Side-chain swaps in a minibinder against a Psychrobacter helix-turn-helix protein

The target was a helix-turn-helix domain-containing protein from Psychrobacter.

Target sequence: MVIEQNDQIEGLNPDGFTTLANVAKLYDVSTSTLRRYWTDGKFPEPILLFSKNYFKNSDLLEFNETVNNEPA

Starting binder sequence: SYDYMEVNVEEMIIVFKTMGKNNEVVKYLIEIAEKLKEALKEGKKEEIKKLAKELLEILNTEEIKELFKDNLGDILESMKEALKEMLEVVEEES

The predicted pose of the binder on its target:
């Protein structure tokens, strides 16, 4: 519900990364909300790179395509 | 110890493999990074300095800046910072 299909995600370069902070801004949620969701298996898991959490853009794109197709 | 530096280089390799699969300069970066990881494991200070400097030089080229320009600039700067710190530590020990 809070995390739904997002047109800004559709424009991301699939070969890139987006910081946890920027993903939170794109979805208009807190980083704590994202952490709760990925911990519960409801959002892609980040990868730790240079002591910062990033999401692979390919994972975000895949999630964005399927988010409304997955039962609660 | 050099363990955290090995982790940083492994992270660089992940980044290079993710974003530059068909880029010849990035394939070369992967090659250098793999050699740097081995040099770190073996404690070969002169080889570490040589390879880290070569990585930094290539990462500062316009081609690499263009490749990382959009939402990837923070990662590029993080990689450069890790290499600069590696050089500082190893040069101090030399």
């Amino acid at each position: 519900m809070v995390i739904e299909q997002n047109d800004q995600i559709e424009g991301l370069n699939p070969d890139g990364f987006t910081t946890l902070a920027n993903v939170a801004k794109l979805y208009d949620v807190s980083t704590s909300t994202l952490r709760r969701y990925w911990t519960d298996g409801k959002f892609p898991e980040p990868i730790l790179l240079f002591s910062k959490n990033y999401f692979k853009n390919s994972d975000l794109l895949e999630f964005n395509e399927t988010v409304n197709n997955e039962p609660a | 110890s050099y363990d955290y530096m090995e982790v940083n280089v492994e992270e660089m390799i992940i980044v290079f493999k993710t974003m530059g699969k068909n880029n010849e300069v990035v394939k070369y970066l992967i090659e250098i990074a793999e050699k740097l990881k081995e040099a770190l494991k073996e404690g070969k200070k002169e080889e570490i300095k040589k390879l880290a400097k070569e990585l930094l030089e290539i990462l500062n080229t316009e081609e690499i800046k263009e490749l990382f320009k959009d939402n990837l600039g923070d990662i590029l700067e993080s990689m450069k910072e890790a290499l600069k710190e590696m050089l500082e530590v190893v040069e101090e020990e030399s």

All structures and outcomes described here were predicted computationally, and none was checked by experiment.

1. The first step made the swaps E11S and T18S in binder helix 1. E11 had rested against target L49 and F50, hydrogen-bonding to the F50 backbone, and T18 against target F17 and K56. The swaps did not appreciably alter predicted binding, and the starting design remained the running best. S11 kept the glutamate's contacts, S18 touched target F17 and bonded to the D15 backbone, and binder I14 reached target L49. Neither original side chain seemed essential.

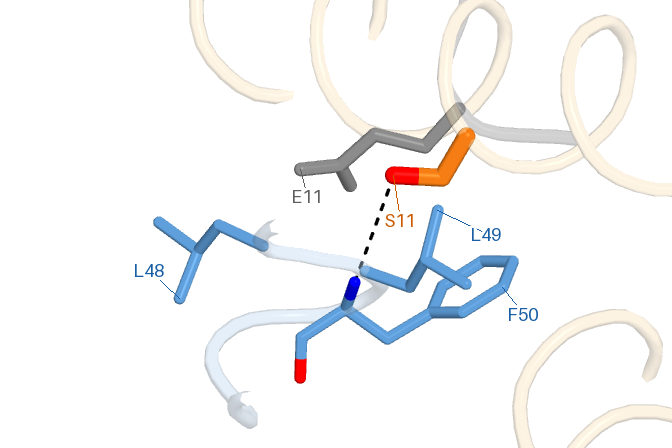
E11S beside target L48, L49 and F50, with the old side chain gray, the new one orange and target residues blue. Each close-up shows one of several predicted models, with close polar atoms joined by dashes; some don't hold up in repeat predictions, and the text doesn't count them.

2. E11M replaced the same glutamate, and L72S shortened a binder loop residue that had lain against target G16 and F17. The predicted outcome was essentially no change, and neither swap was kept. M11 met target L49 and F50 without the backbone hydrogen bond, while S72 only grazed F17, suggesting that this bond and the leucine's packing were dispensable.

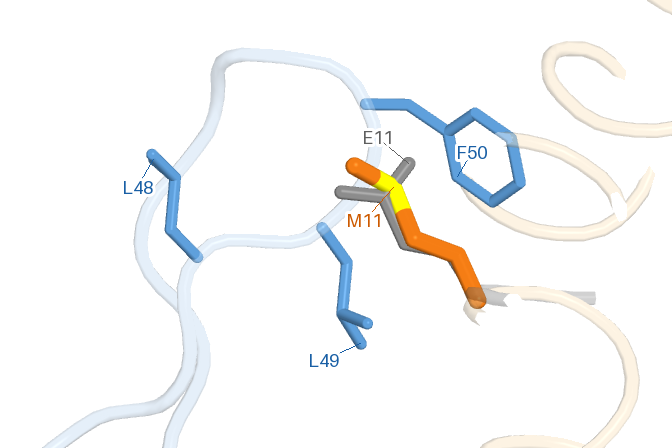
E11M beside target L48, L49 and F50.

3. E11V put a branched side chain beside target L49 and F50, and T18W put a large ring where threonine had met target F17 and K56. In the prediction, the pair fell far below the running best and was discarded. No reliable bound arrangement emerged, so contacts could not explain the loss, although crowding by tryptophan was one possibility.

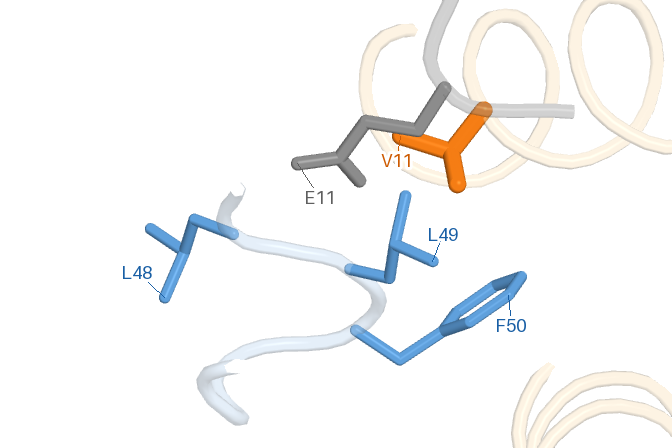
E11V with target L48, L49 and F50.

4. E11Q removed the charge next to target L49 and F50, while D74Q replaced a helix 5 aspartate that had only brushed target T19, K52 and Y54. These swaps left modelled binding about the same and were not retained. Q11 preserved the earlier contacts, and Q74 hydrogen-bonded to target K52 and Y54. Such bonds may have done little more than replace bonds to water.

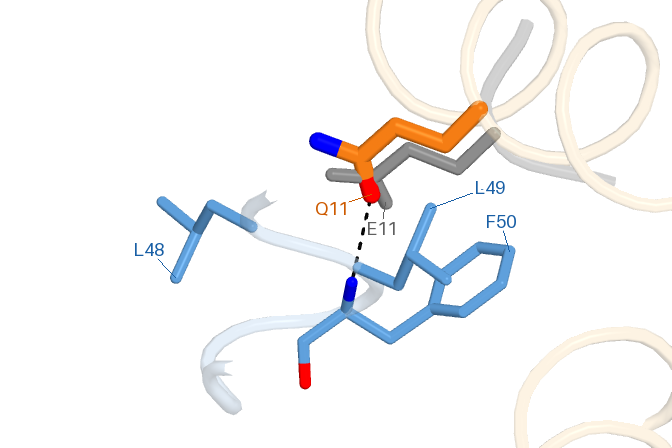
E11Q beside target L48, L49 and F50.

5. E11Q was next combined with I75T, in helix 5, where isoleucine had sat against target F17 and Y54. The result was a large loss of predicted binding, and the running best stood. Q11 added a bond to the target L48 backbone, but T75 scarcely reached F50 and Y54. Because E11Q had been tolerated in step 4, the likelier cause was threonine's polar hydroxyl among the aromatic rings.

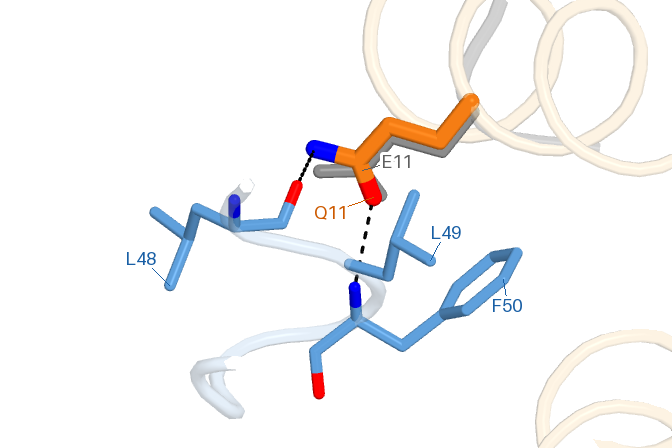
E11Q with target L48, L49 and F50.

6. I14K and I75D introduced charges in helices 1 and 5. I14 had lightly touched target I47, and I75 had leaned on target F17 and Y54. The variant was computed to perform far worse than the running best and was dropped. It could not be placed reliably on the target, leaving no contacts to interpret, but burying aspartate among aromatic rings would plausibly be costly.

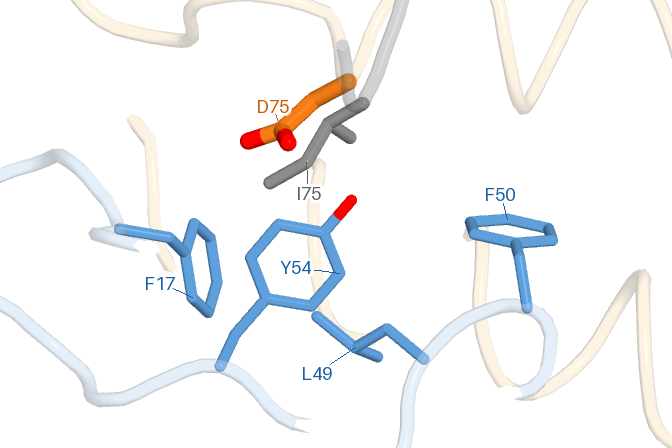
I75D, laid onto the earlier design's pose, with target F17, L49, F50 and Y54.

7. L72Q made the loop residue beside target G16 and F17 polar, and D74E lengthened the acid that had skimmed target T19, K52 and Y54. Together they boosted predicted binding, and the variant became the running best. Q72 kept the leucine's packing and hydrogen-bonded to the target F17 backbone, while E74 lay against target K52 in a salt bridge. Either the amide or the acid's longer reach could have been responsible.

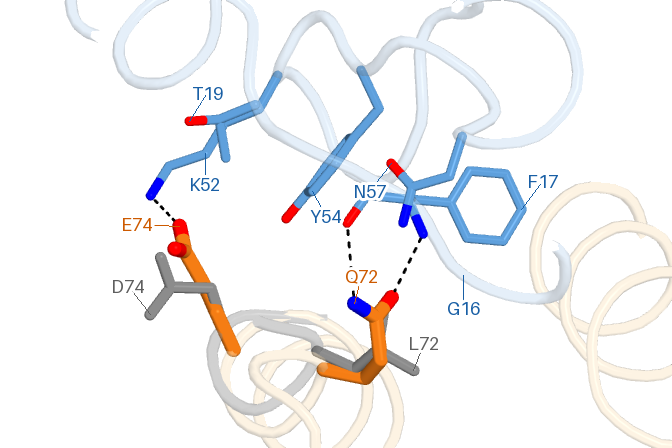
L72Q and D74E with target G16, F17, T19, K52 and Y54.

8. E11S, beside target L49 and F50, was paired with S78D, at a helix 5 serine that had also touched F50. Modelled engagement of the target improved, and both swaps were carried forward. S11 held the earlier contacts, and D78 added a salt bridge to target K52 and a hydrogen bond to Y54. Binder I14 replaced V15 against target L49, and binder M19 reached target G16. E74 shifted its packing from target K52 to T19 but kept its salt bridge. Another acid near the lysine was a plausible source of the gain, though it was not tested alone.

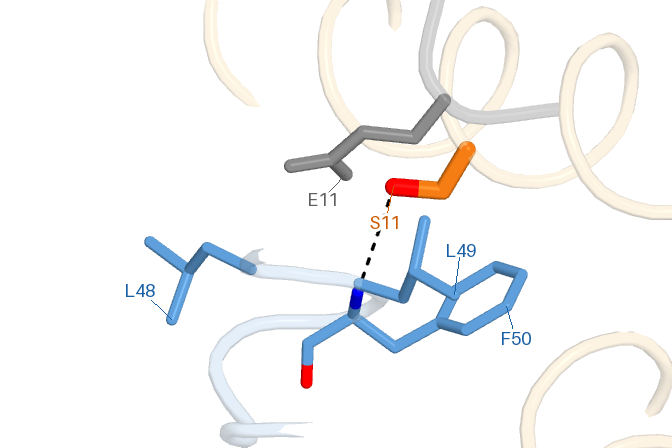
E11S with target L48, L49 and F50.

9. I75W enlarged the helix 5 residue now lying against target F17, F50 and Y54, and M79V shortened a residue one turn away that touched F50. The pair greatly underperformed the running best in the prediction and was set aside. V79 still met target F50, but W75 packed only against Y54. Binder M19 and Q72 lost their packing with target G16, and E74 its salt bridge, as though the bulky ring had displaced its surroundings.

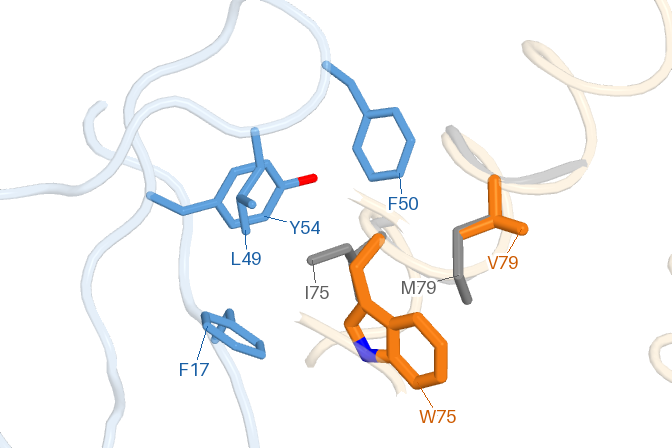
I75W and M79V with target F17, L49, F50 and Y54.

10. I75V and M79A trimmed the same residues facing the target's aromatic patch. The swaps made little difference to expected binding and were not adopted. V75 packed only against target Y54, and A79 still reached F50. Valine had given up the same ring contacts as tryptophan, so the earlier losses involving position 75 probably reflected bulk or polarity more than those missing contacts.

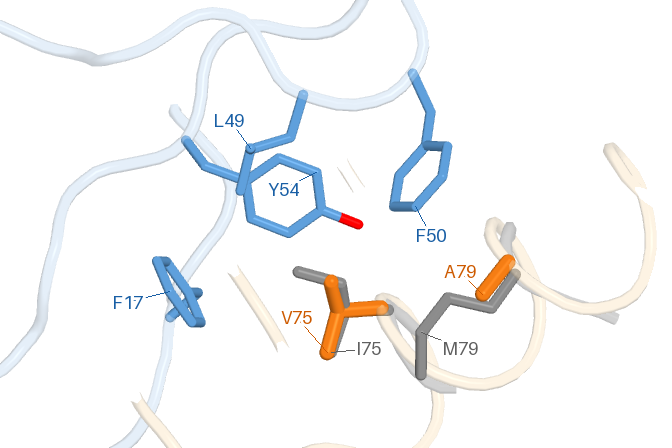
I75V and M79A with target F17, L49, F50 and Y54.

11. E74I and A82E both lay in helix 5. E74 had touched target T19, hydrogen-bonded to N22 and paired with K52, while A82 had met target F50. The predicted outcome was no real change, and the running best stayed. Both new side chains made only glancing contact. The E74 salt bridge thus appeared expendable, perhaps because binder D78 could still pair with the lysine.

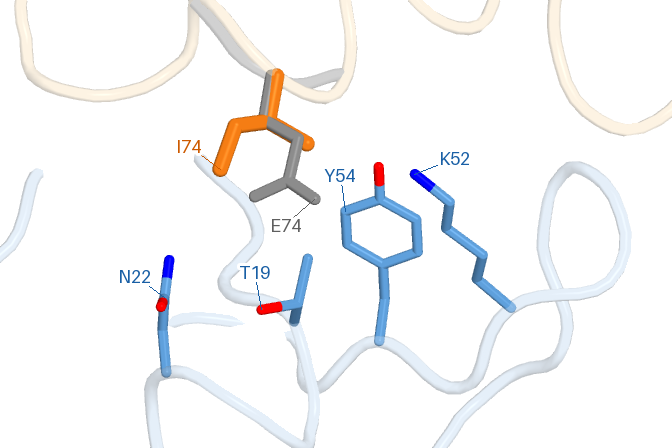
E74I with target T19, N22, K52 and Y54.

12. N8V and T18S altered helix 1 residues that had rested on target F50 and F17, respectively. The variant roughly matched the running best in modelled binding and was not kept. Both contacts survived, S18 bonded to the target D15 backbone, and binder I14 and V15 reached target F17 and F50, respectively. Binder S11 lost its backbone bond to target F50, possibly offsetting those additions.

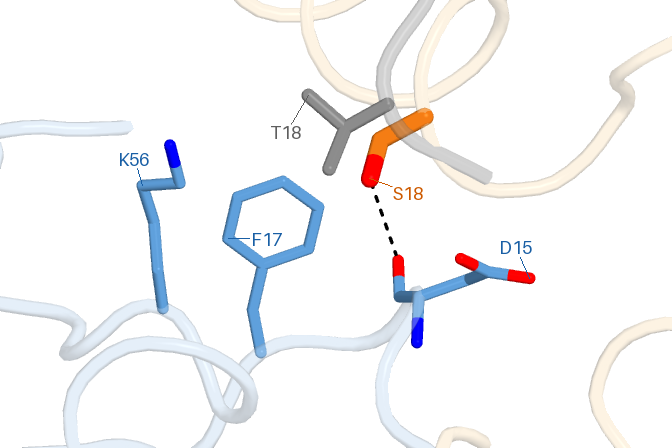
T18S with target D15, F17 and K56.

13. N71Y and Q72K changed the binder loop. N71 had made no lasting contact, whereas Q72 had lain against target G16 and F17 and bonded to the F17 backbone. The swaps impaired predicted binding and were rejected. Y71 reached target L12, T18, N22 and L26, but K72 merely brushed N22, and binder E74 traded its salt bridge for a hydrogen bond to target T19. The tyrosine's new packing apparently did not compensate for the rearranged contacts nearby.

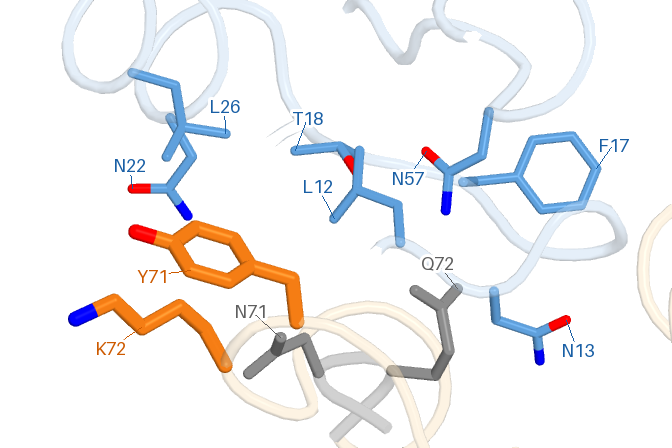
N71Y and Q72K with target L12, F17, T18, N22 and L26.

14. N8R in helix 1 and M79I in helix 5 replaced residues that had both touched target F50. Computed engagement was effectively unchanged, and neither swap was carried forward. R8 and I79 still met that ring, although binder I75 no longer did. The surroundings of target F50 seemed to accept varied side chains, with arginine perhaps contributing its aliphatic stem.

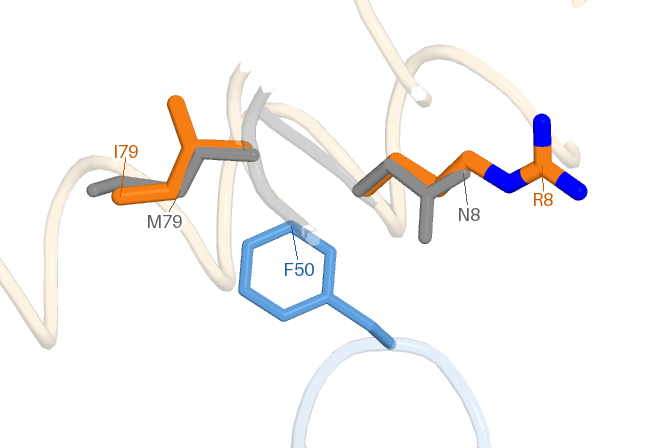
N8R and M79I with target F50.

15. T18Y and M19R changed adjacent helix 1 residues, both of which had contacted target F17, with M19 also touching G16. The pair was predicted to fall far short of the running best and was discarded. Y18 lay against target D15, F17 and K56 and hydrogen-bonded to S58 and the P14 backbone, while R19 only skirted N13, D15 and G16. Lost methionine packing may have mattered, as may bulk at position 18, which step 3 had also introduced.

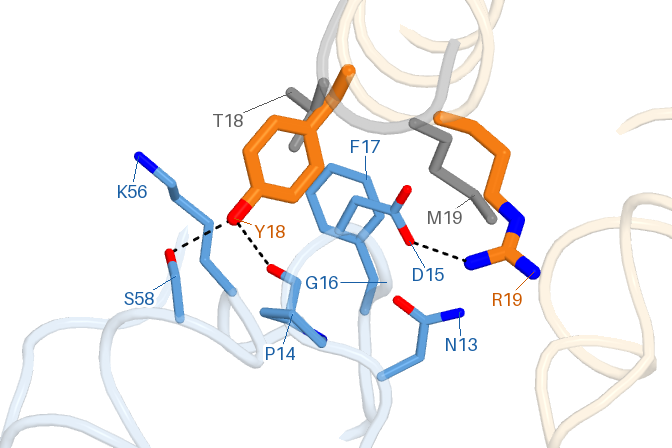
T18Y and M19R with target P14, D15, G16, F17, K56 and S58.

16. V15Y enlarged a helix 1 residue resting on target F17, and E74D shortened the acid that had engaged target T19, N22 and K52. The swaps sharply weakened predicted binding and were not kept. Y15 still touched target F17, but binder Q72 and I75 lost their packing against it, M19 left target G16, and D74 made only faint contact. Since losing E74 had been tolerated in step 11, crowding by tyrosine was the likelier explanation.

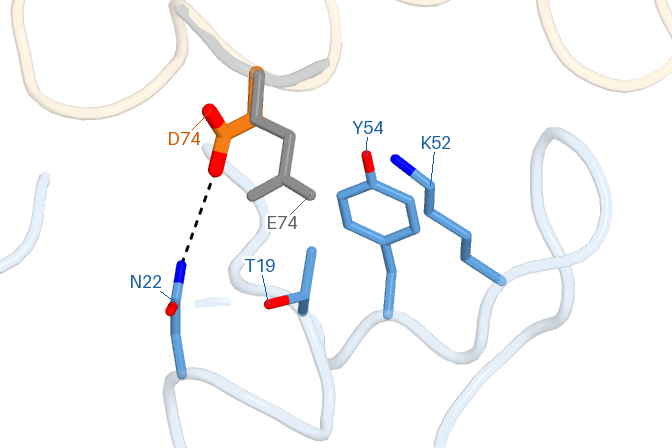
E74D with target T19, N22, K52 and Y54.

The best design overall came from step 8 and carried E11S, L72Q, D74E and S78D. It was predicted to bind far better than the starting design, with a confidently modelled interface.

Final binder sequence: SYDYMEVNVESMIIVFKTMGKNNEVVKYLIEIAEKLKEALKEGKKEEIKKLAKELLEILNTEEIKELFKDNQGEILEDMKEALKEMLEVVEEES

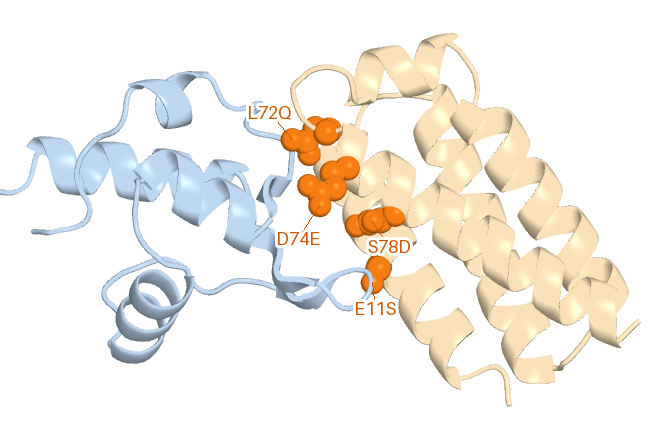
The final complex, with the target pale blue, the binder pale orange and side chains that differ from the start as orange spheres.

The predictions favored a binder that covered target F17, L49, F50 and Y54 with mostly aliphatic side chains from helices 1 and 5. Binder V15, T18 and M19 met target F17, binder I14 met target L49, and binder N8, S11, M12, M79 and A82 surrounded target F50. Binder position 75, among the aromatic rings, suited a modest hydrophobic residue, either isoleucine or valine. Position 18 suited a small one, threonine or serine, while positions 8, 11 and 79 were more permissive.

Around this core, the predictions favored glutamine at binder position 72, bonding to the target F17 backbone, and acids at 74 and 78 facing target K52, although the acid at 74 appeared replaceable. They disfavored variants with large aromatics at binder positions 15, 18 or 75, a polar or charged residue at 75, arginine at 19, or tyrosine and lysine at 71 and 72. Because every swap was made alongside another, these preferences for individual positions remained inferences.